The target is an SH3 domain-containing protein of the histone acetyltransferase Rv0428c-like type, from Actinomycetes, and the sequence here may be a single domain of it. Its site spans several strands and the neighbouring loops, including the C-terminal tail.

Target sequence: MDQKTYSCDSPNPPKLPWLEWKVGERVVLRYREPDGFYDALGEVLQVERDFVDIMTRKGKVRVPAQKMVTGKRVPPRRW

The starting design is a helical minibinder of 81 residues: PSKRSLRILRIAAEDFVMYHPGMGPGGPNAYESLAEDVFDDYREPLVRDAMEEDGMSREEAEEAMDDLMDEFRRIVEALLQ

Computed backbone of the complex, before any changes:
Amino acid sequence: MDQKTYSCDSPNPPKLPWLEWKVGERVVLRYREPDGFYDALGEVLQVERDFVDIMTRKGKVRVPAQKMVTGKRVPPRRW
Amino acid sequence: PSKRSLRILRIAAEDFVMYHPGMGPGGPNAYESLAEDVFDDYREPLVRDAMEEDGMSREEAEEAMDDLMDEFRRIVEALLQ
Repeated sequence: MDQKTYSCDSPNPPKLPWLEWKVGERVVLRYREPDGFYDALGEVLQVERDFVDIMTRKGKVRVPAQKMVTGKRVPPRRW
Repeated sequence: PSKRSLRILRIAAEDFVMYHPGMGPGGPNAYESLAEDVFDDYREPLVRDAMEEDGMSREEAEEAMDDLMDEFRRIVEALLQ
């Protein structure tokens, strides 16, 4: 079921993947800033059409949709 | 590091490889920010191992984490080869 027939690259990736995310899920979100790209790893605090808030180890990060590059759900913390 | 700490570092490095978004545009900032966040998920068990196996104070164990972060990065680089 979770093994759909699409490849590991997903032929048609969602353009707005964070809209599927729910508060409490753990994710990694790559976003762009003027000095390069960053990855935010942590718990989703809020999901909106125009931004996502993620609680990282260093605090809350708000990522506007226009800065988002890619992202995915990741497993819960092991420790 | 103890054998237990090396096992923890390998698990952390495998998480990094699983989490990072792959070959898209990432650059050094994305690599470093993700590496720090992944390593930090394992900091407490590594600190505890250093205290229990090597007899360090918590302060000494926390200082030793810089060396373990370097070892973590080496393992990640080897997995990405």

Every structure here is computed, and every statement about binding is drawn from those models, with nothing measured. Replacements are always in the binder, and each variant is compared with the baseline, the best design so far. The first baseline is the starting design, which cannot be placed reliably on the target.

Asp15→Glu in helix 1, with Asp41→Arg in helix 2, comes out behind in the prediction. One lengthens an acid and the other reverses a charge, but neither design has a dependable pose from which to read a cause.

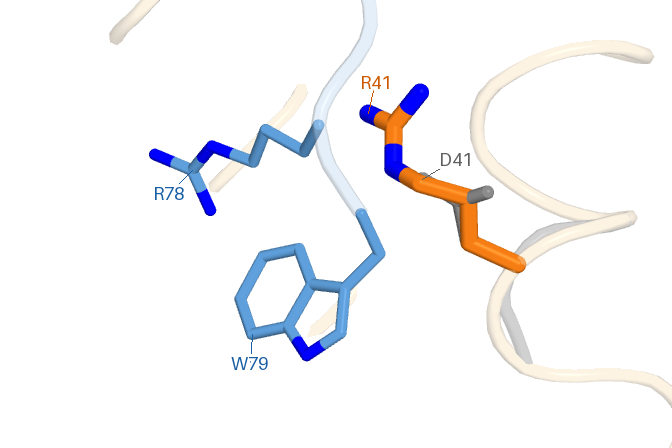
Asp41→Arg superimposed near target Arg78 and Trp79, with the old side chain gray, the new one orange and target residues blue. These views use one predicted model apiece and draw its polar contacts as dashes; some don't hold up in repeat predictions, and the text doesn't count them.

Asn29→His leaves computed binding about the same. Exchanging an amide for an imidazole ring in helix 2 leaves the binder's placement uncertain.

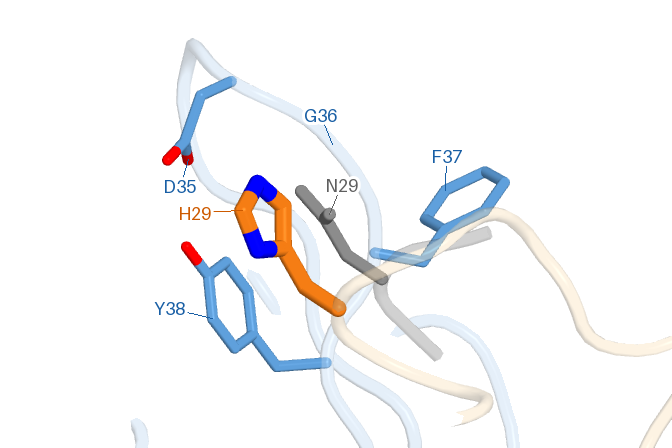
Asn29→His beside target Asp35, Gly36, Phe37 and Tyr38.

With Tyr19→His and Ser33→Ala, predicted binding is weaker. Helix 1 gets a smaller ring and helix 2 loses a hydroxyl, though there are no trustworthy contacts to show which matters.

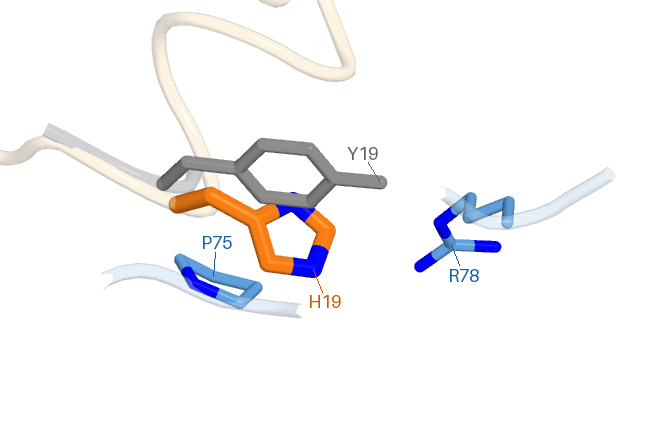
Tyr19→His superimposed near target Pro75 and Arg78.

Tyr19→Gly together with Gly26→Lys is predicted to be harmful. Glycine tends to loosen a helix, and removing it from a loop can restrict a turn. Either could contribute, but the pose remains unresolved.

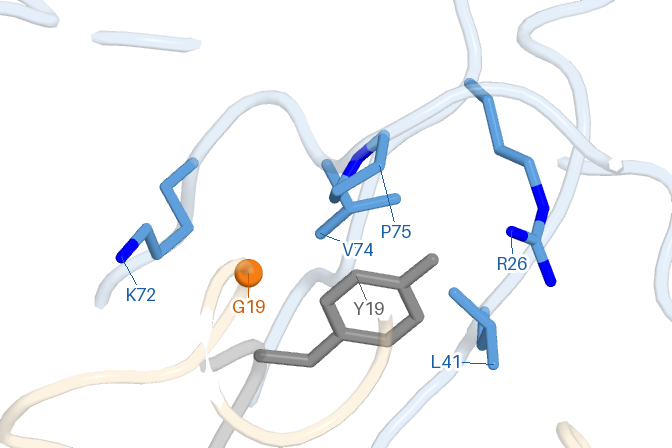
Tyr19→Gly with target Arg26, Leu41, Lys72, Val74 and Pro75.

For Asp15→Pro and Asp41→Ala, computed binding goes down. Both acids disappear, and proline may distort helix 1. Again the models are too uncertain to tie the loss to a contact.

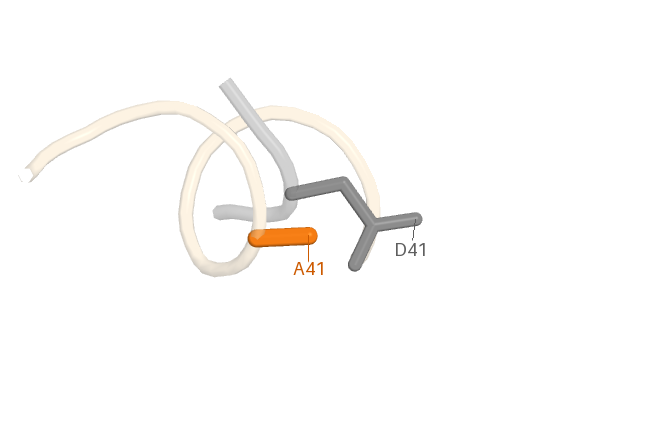
Asp41→Ala superimposed, with no target residue near enough to draw.

Ile11→Val with Asp37→Gln comes out ahead in the prediction and becomes the baseline. The binder now has a defined pose, with its Val11 against target Arg78 and Trp79. Its Gln37 hydrogen-bonds to the backbone of target Asp39 and Leu41 and rests on Ala40 and Leu41. A neutral amide plausibly suits the neighbourhood of target Asp39 better than another acid does, although neither replacement can take the credit alone.

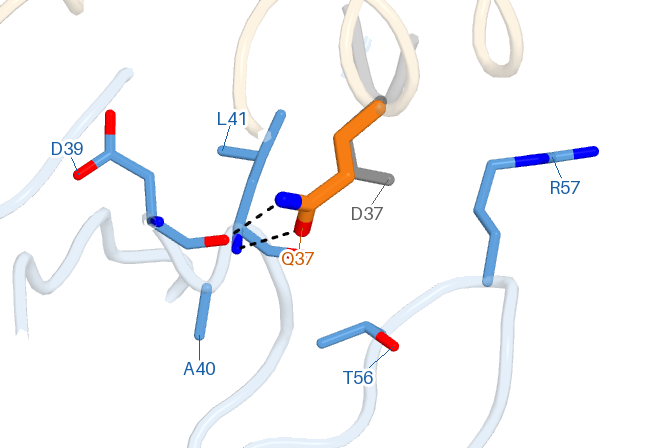
Asp37→Gln with target Asp39, Ala40, Leu41, Thr56 and Arg57.

Glu60→Gln is predicted to be harmless but brings no clear gain, and is not kept. This helix 3 position has no lasting contact with the target in either form. A hydrogen bond appears elsewhere, between binder His20 and target Arg30, without shifting the outcome.

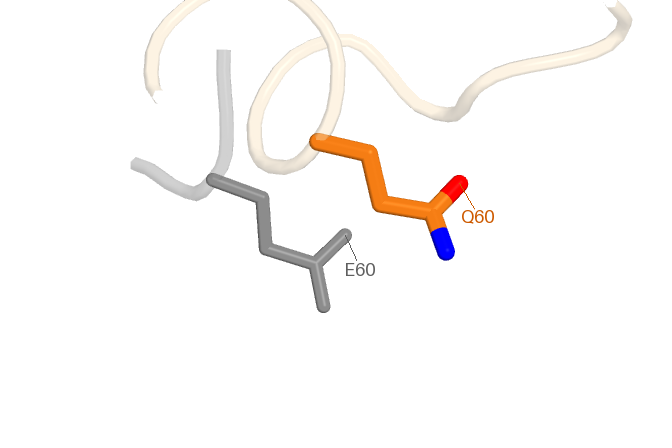
Glu60→Gln, with no target residue within drawing range.

Leu34→Ala combined with Gln37→Asp weakens predicted binding, and the pose becomes uncertain again. In the baseline, binder Leu34 lies against target Asp39 while Gln37 bonds to that strand's backbone. Alanine offers less surface and aspartate brings a like charge toward target Asp39, so either could be responsible.

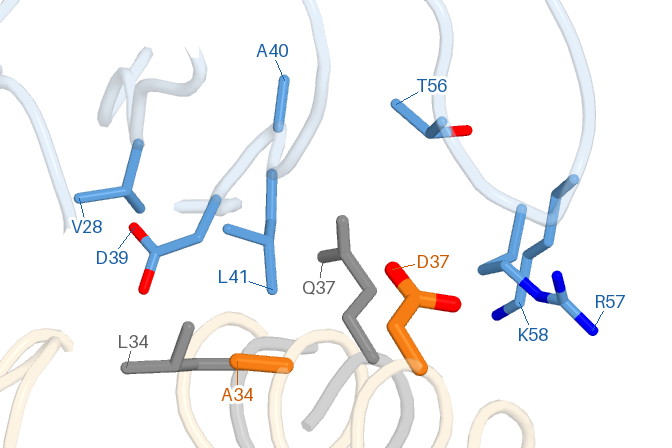
Gln37→Asp and Leu34→Ala near target Val28, Asp39, Ala40, Leu41 and Arg57.

Asp15→Trp and Ser33→Tyr send computed binding sharply down, leaving no reliable placement. The baseline's Asp15 forms a salt bridge with target Arg78, and its Ser33 sits against target Tyr38 while hydrogen-bonding to the backbone of Asp39. Tryptophan cannot supply the charge, and tyrosine may be too large for so close an approach to the strand.

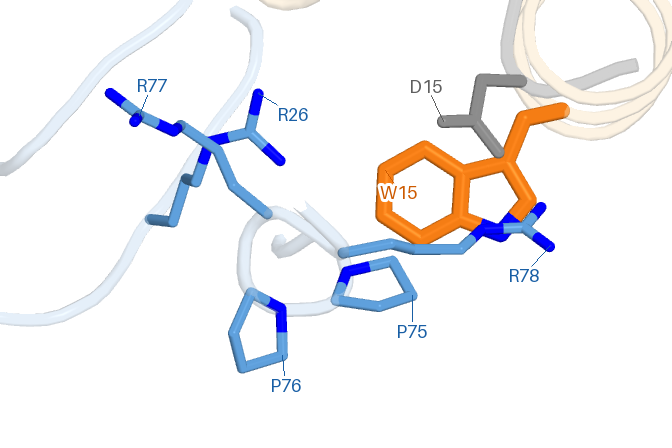
Asp15→Trp superimposed near target Arg26, Pro75, Pro76, Arg77 and Arg78.

The variant with Pro25→Val and Val38→Ala falls far behind in the prediction. Binder Pro25 normally leans on target Phe37, whereas Val38 only grazes target Leu41. These modest contacts hardly explain why the pose is lost, but proline may also shape the loop, and valine may support the binder's own fold.

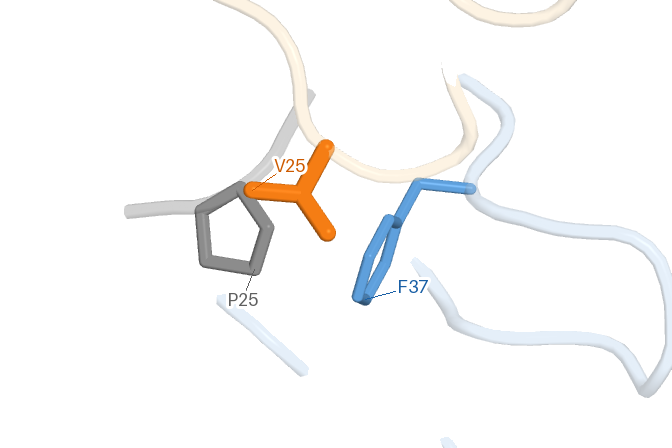
Pro25→Val superimposed beside target Phe37.

After Gln37→Lys and Asp41→Tyr, predicted binding is much weaker and the pose is no longer dependable. The baseline's Asp41 forms salt bridges with target Arg26 and Arg57 and touches Arg77. The variant removes that acid and swaps the backbone-bonding glutamine for a positive charge, a combination that probably suits this basic patch poorly.

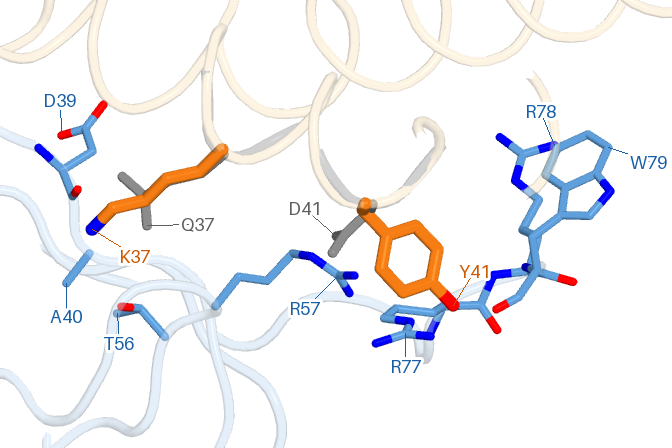
Gln37→Lys and Asp41→Tyr superimposed near target Asp39, Thr56, Arg57, Arg77 and Trp79.

Pro21→Lys makes predicted binding much stronger and is carried forward. Proline in this binder loop rests against target Arg30, whereas the lysine makes a backbone hydrogen bond to target Lys72. Nearby, binder Met23 gains a backbone hydrogen bond to target Arg30 and contact with Gly71. Since the new bonds use the main chain, the benefit may come from releasing proline's constraint on the loop more than from adding a charge.

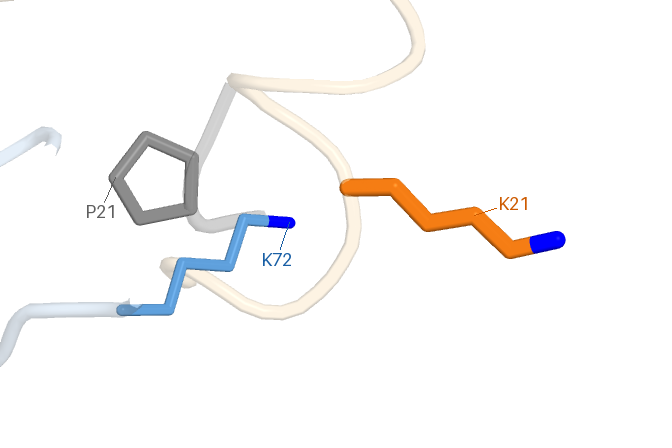
Pro21→Lys superimposed beside target Lys72.

With His20→Trp and Gln37→Phe, computed binding goes up, and both join the baseline. Binder Trp20 only brushes target Arg30 and Asp39, much as histidine brushes Arg30. Binder Phe37 gives up glutamine's hydrogen bonds but extends its packing from target Ala40 and Leu41 to Thr56 and Lys58. Elsewhere, binder Pro25 gains a backbone hydrogen bond to target Arg30, while binder Met23 and Asp40 lose packing against target Gly71 and Arg57, respectively. The phenyl ring's broader coverage is a plausible cause, though the paired replacements leave that unproven.

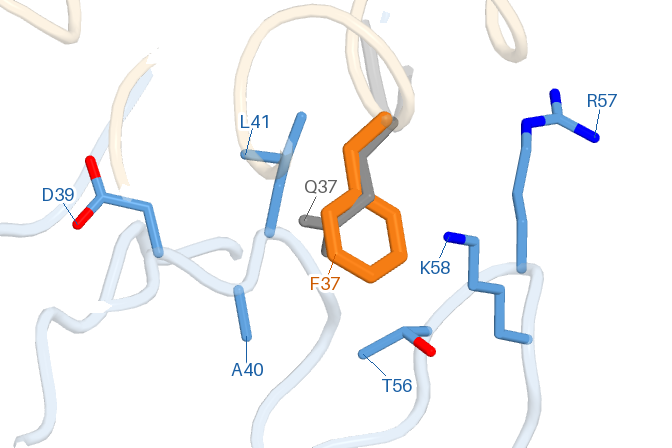
Gln37→Phe with target Asp39, Ala40, Leu41, Thr56, Arg57 and Lys58.

Asn29→Lys plus Ala30→Trp is predicted to be very harmful. Binder Asn29 hydrogen-bonds to target Tyr38 and the backbone of Asp35, while lysine finds no stable partner. Binder Ala30 lies against target Phe37 and Tyr38, close enough for a hydrogen bond between its main chain and that of Phe37. Tryptophan instead meets target Val28, Asp39 and Leu41. Binder Met18 and Tyr19 also lose hydrogen bonds to target Lys72 and Arg26, respectively, suggesting that the disturbance reaches helix 1.

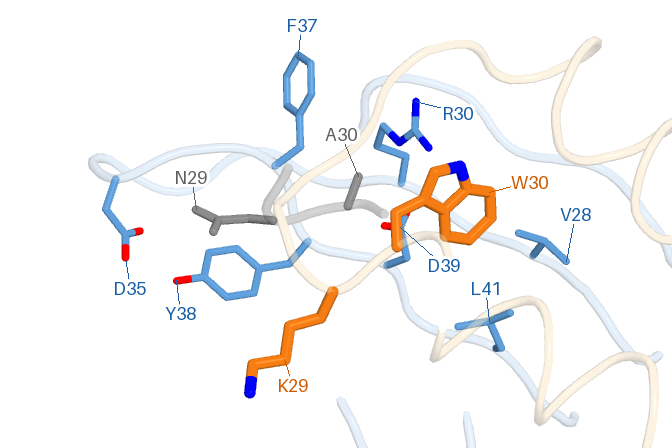
Ala30→Trp and Asn29→Lys near target Val28, Asp35, Phe37, Tyr38, Asp39 and Leu41.

Gly26→Tyr comes out behind in the prediction. Like glycine, tyrosine makes only glancing contact with target Arg30 and Phe37. Binder Met23 gains packing against target Gly71, and Pro25 against target Phe37 and Val69, but binder Gly24 loses its backbone hydrogen bond to target Arg30. The loop shape that glycine permits may be worth more than the added packing.

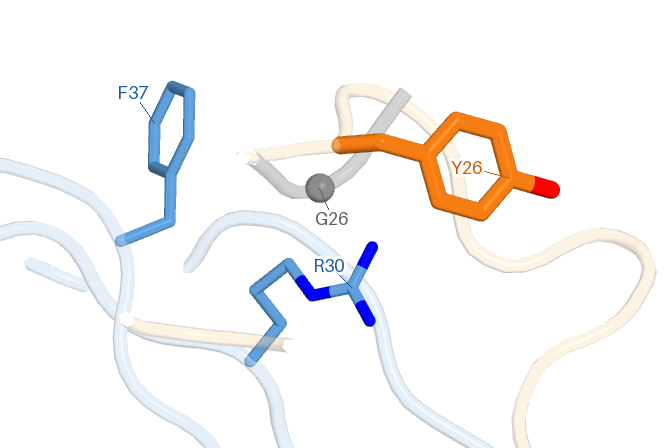
Gly26→Tyr beside target Arg30 and Phe37.

Phe37→Val lowers computed binding. Valine touches target Asp39 and Leu41 but no longer reaches Ala40, Thr56 or Lys58. Binder Arg7 and Val11 gain contacts with the target's tail, while binder Tyr19 and Lys21 lose backbone hydrogen bonds to target Lys72, and Met23 loses its bond to target Arg30. This single replacement supports the idea that the larger ring helps seat the whole binder.

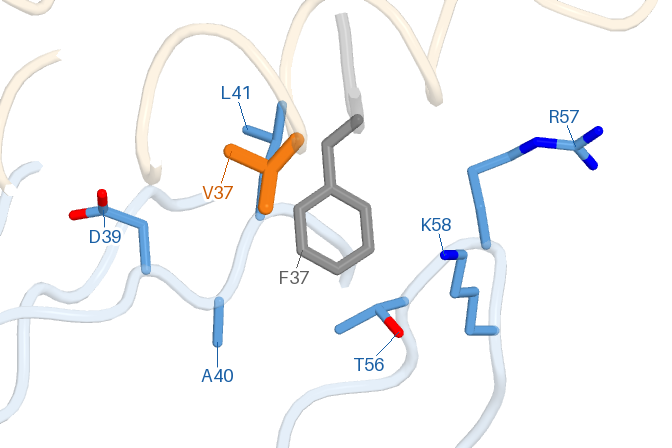
Phe37→Val with target Asp39, Ala40, Leu41, Thr56, Arg57 and Lys58.

With Leu34→Lys, predicted binding is far weaker. Leucine lies against target Asp39 and Leu41. Lysine forms a salt bridge with that aspartate, but gives up the Leu41 contact and puts its charge close to target Arg30. Binder Tyr19 also loses its backbone hydrogen bond to target Lys72. Repulsion and lost packing apparently outweigh the new ion pair.

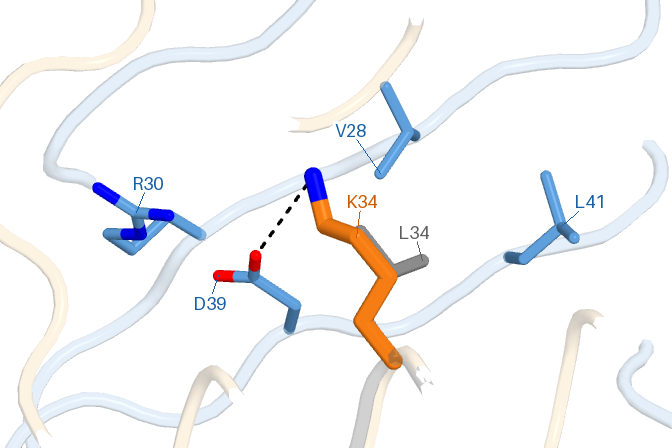
Leu34→Lys with target Val28, Arg30, Asp39 and Leu41.

The best design overall carries Ile11→Val, His20→Trp, Pro21→Lys and Asp37→Phe, the last by way of glutamine. It comes out far ahead of the start in the prediction, with a confidently modelled interface.

Final sequence: PSKRSLRILRVAAEDFVMYWKGMGPGGPNAYESLAEFVFDDYREPLVRDAMEEDGMSREEAEEAMDDLMDEFRRIVEALLQ

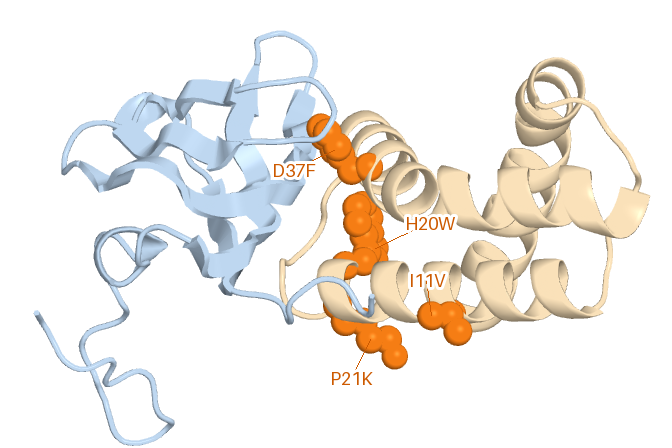
The final complex, with the target pale blue, the binder pale orange and side chains that differ from the start as orange spheres.

The predictions favor a binder whose helix 2 lies closely along the target strand running from Gly36 to Leu41. On the binder, that means a hydrogen-bonding residue at 29, small side chains at 30 and 33, a hydrophobic one at 34 and a broad aromatic ring at 37. Single replacements support the choices at 34 and 37, while the others rest on contacts and paired changes.

Around this core, the models favor acids facing the target's basic residues: binder Asp15 with target Arg78, Glu36 with target Lys58, and Asp41 with target Arg26 and Arg57. Binder Tyr19 adds a hydrogen bond to target Arg26 and packing against Leu41 and Val74, while binder Val11, Met18, Tyr42 and Pro45 cover the target's tail. The binder loop fares best when its backbone can reach target Arg30 and Lys72, with lysine in place of proline at 21, Met23 lying across the strands and glycine kept at 26. The predictions argue against bulk at binder positions 26, 30 and 33, lysine at 34, a small or charged residue at 37, and removal of the acids at 15 and 41.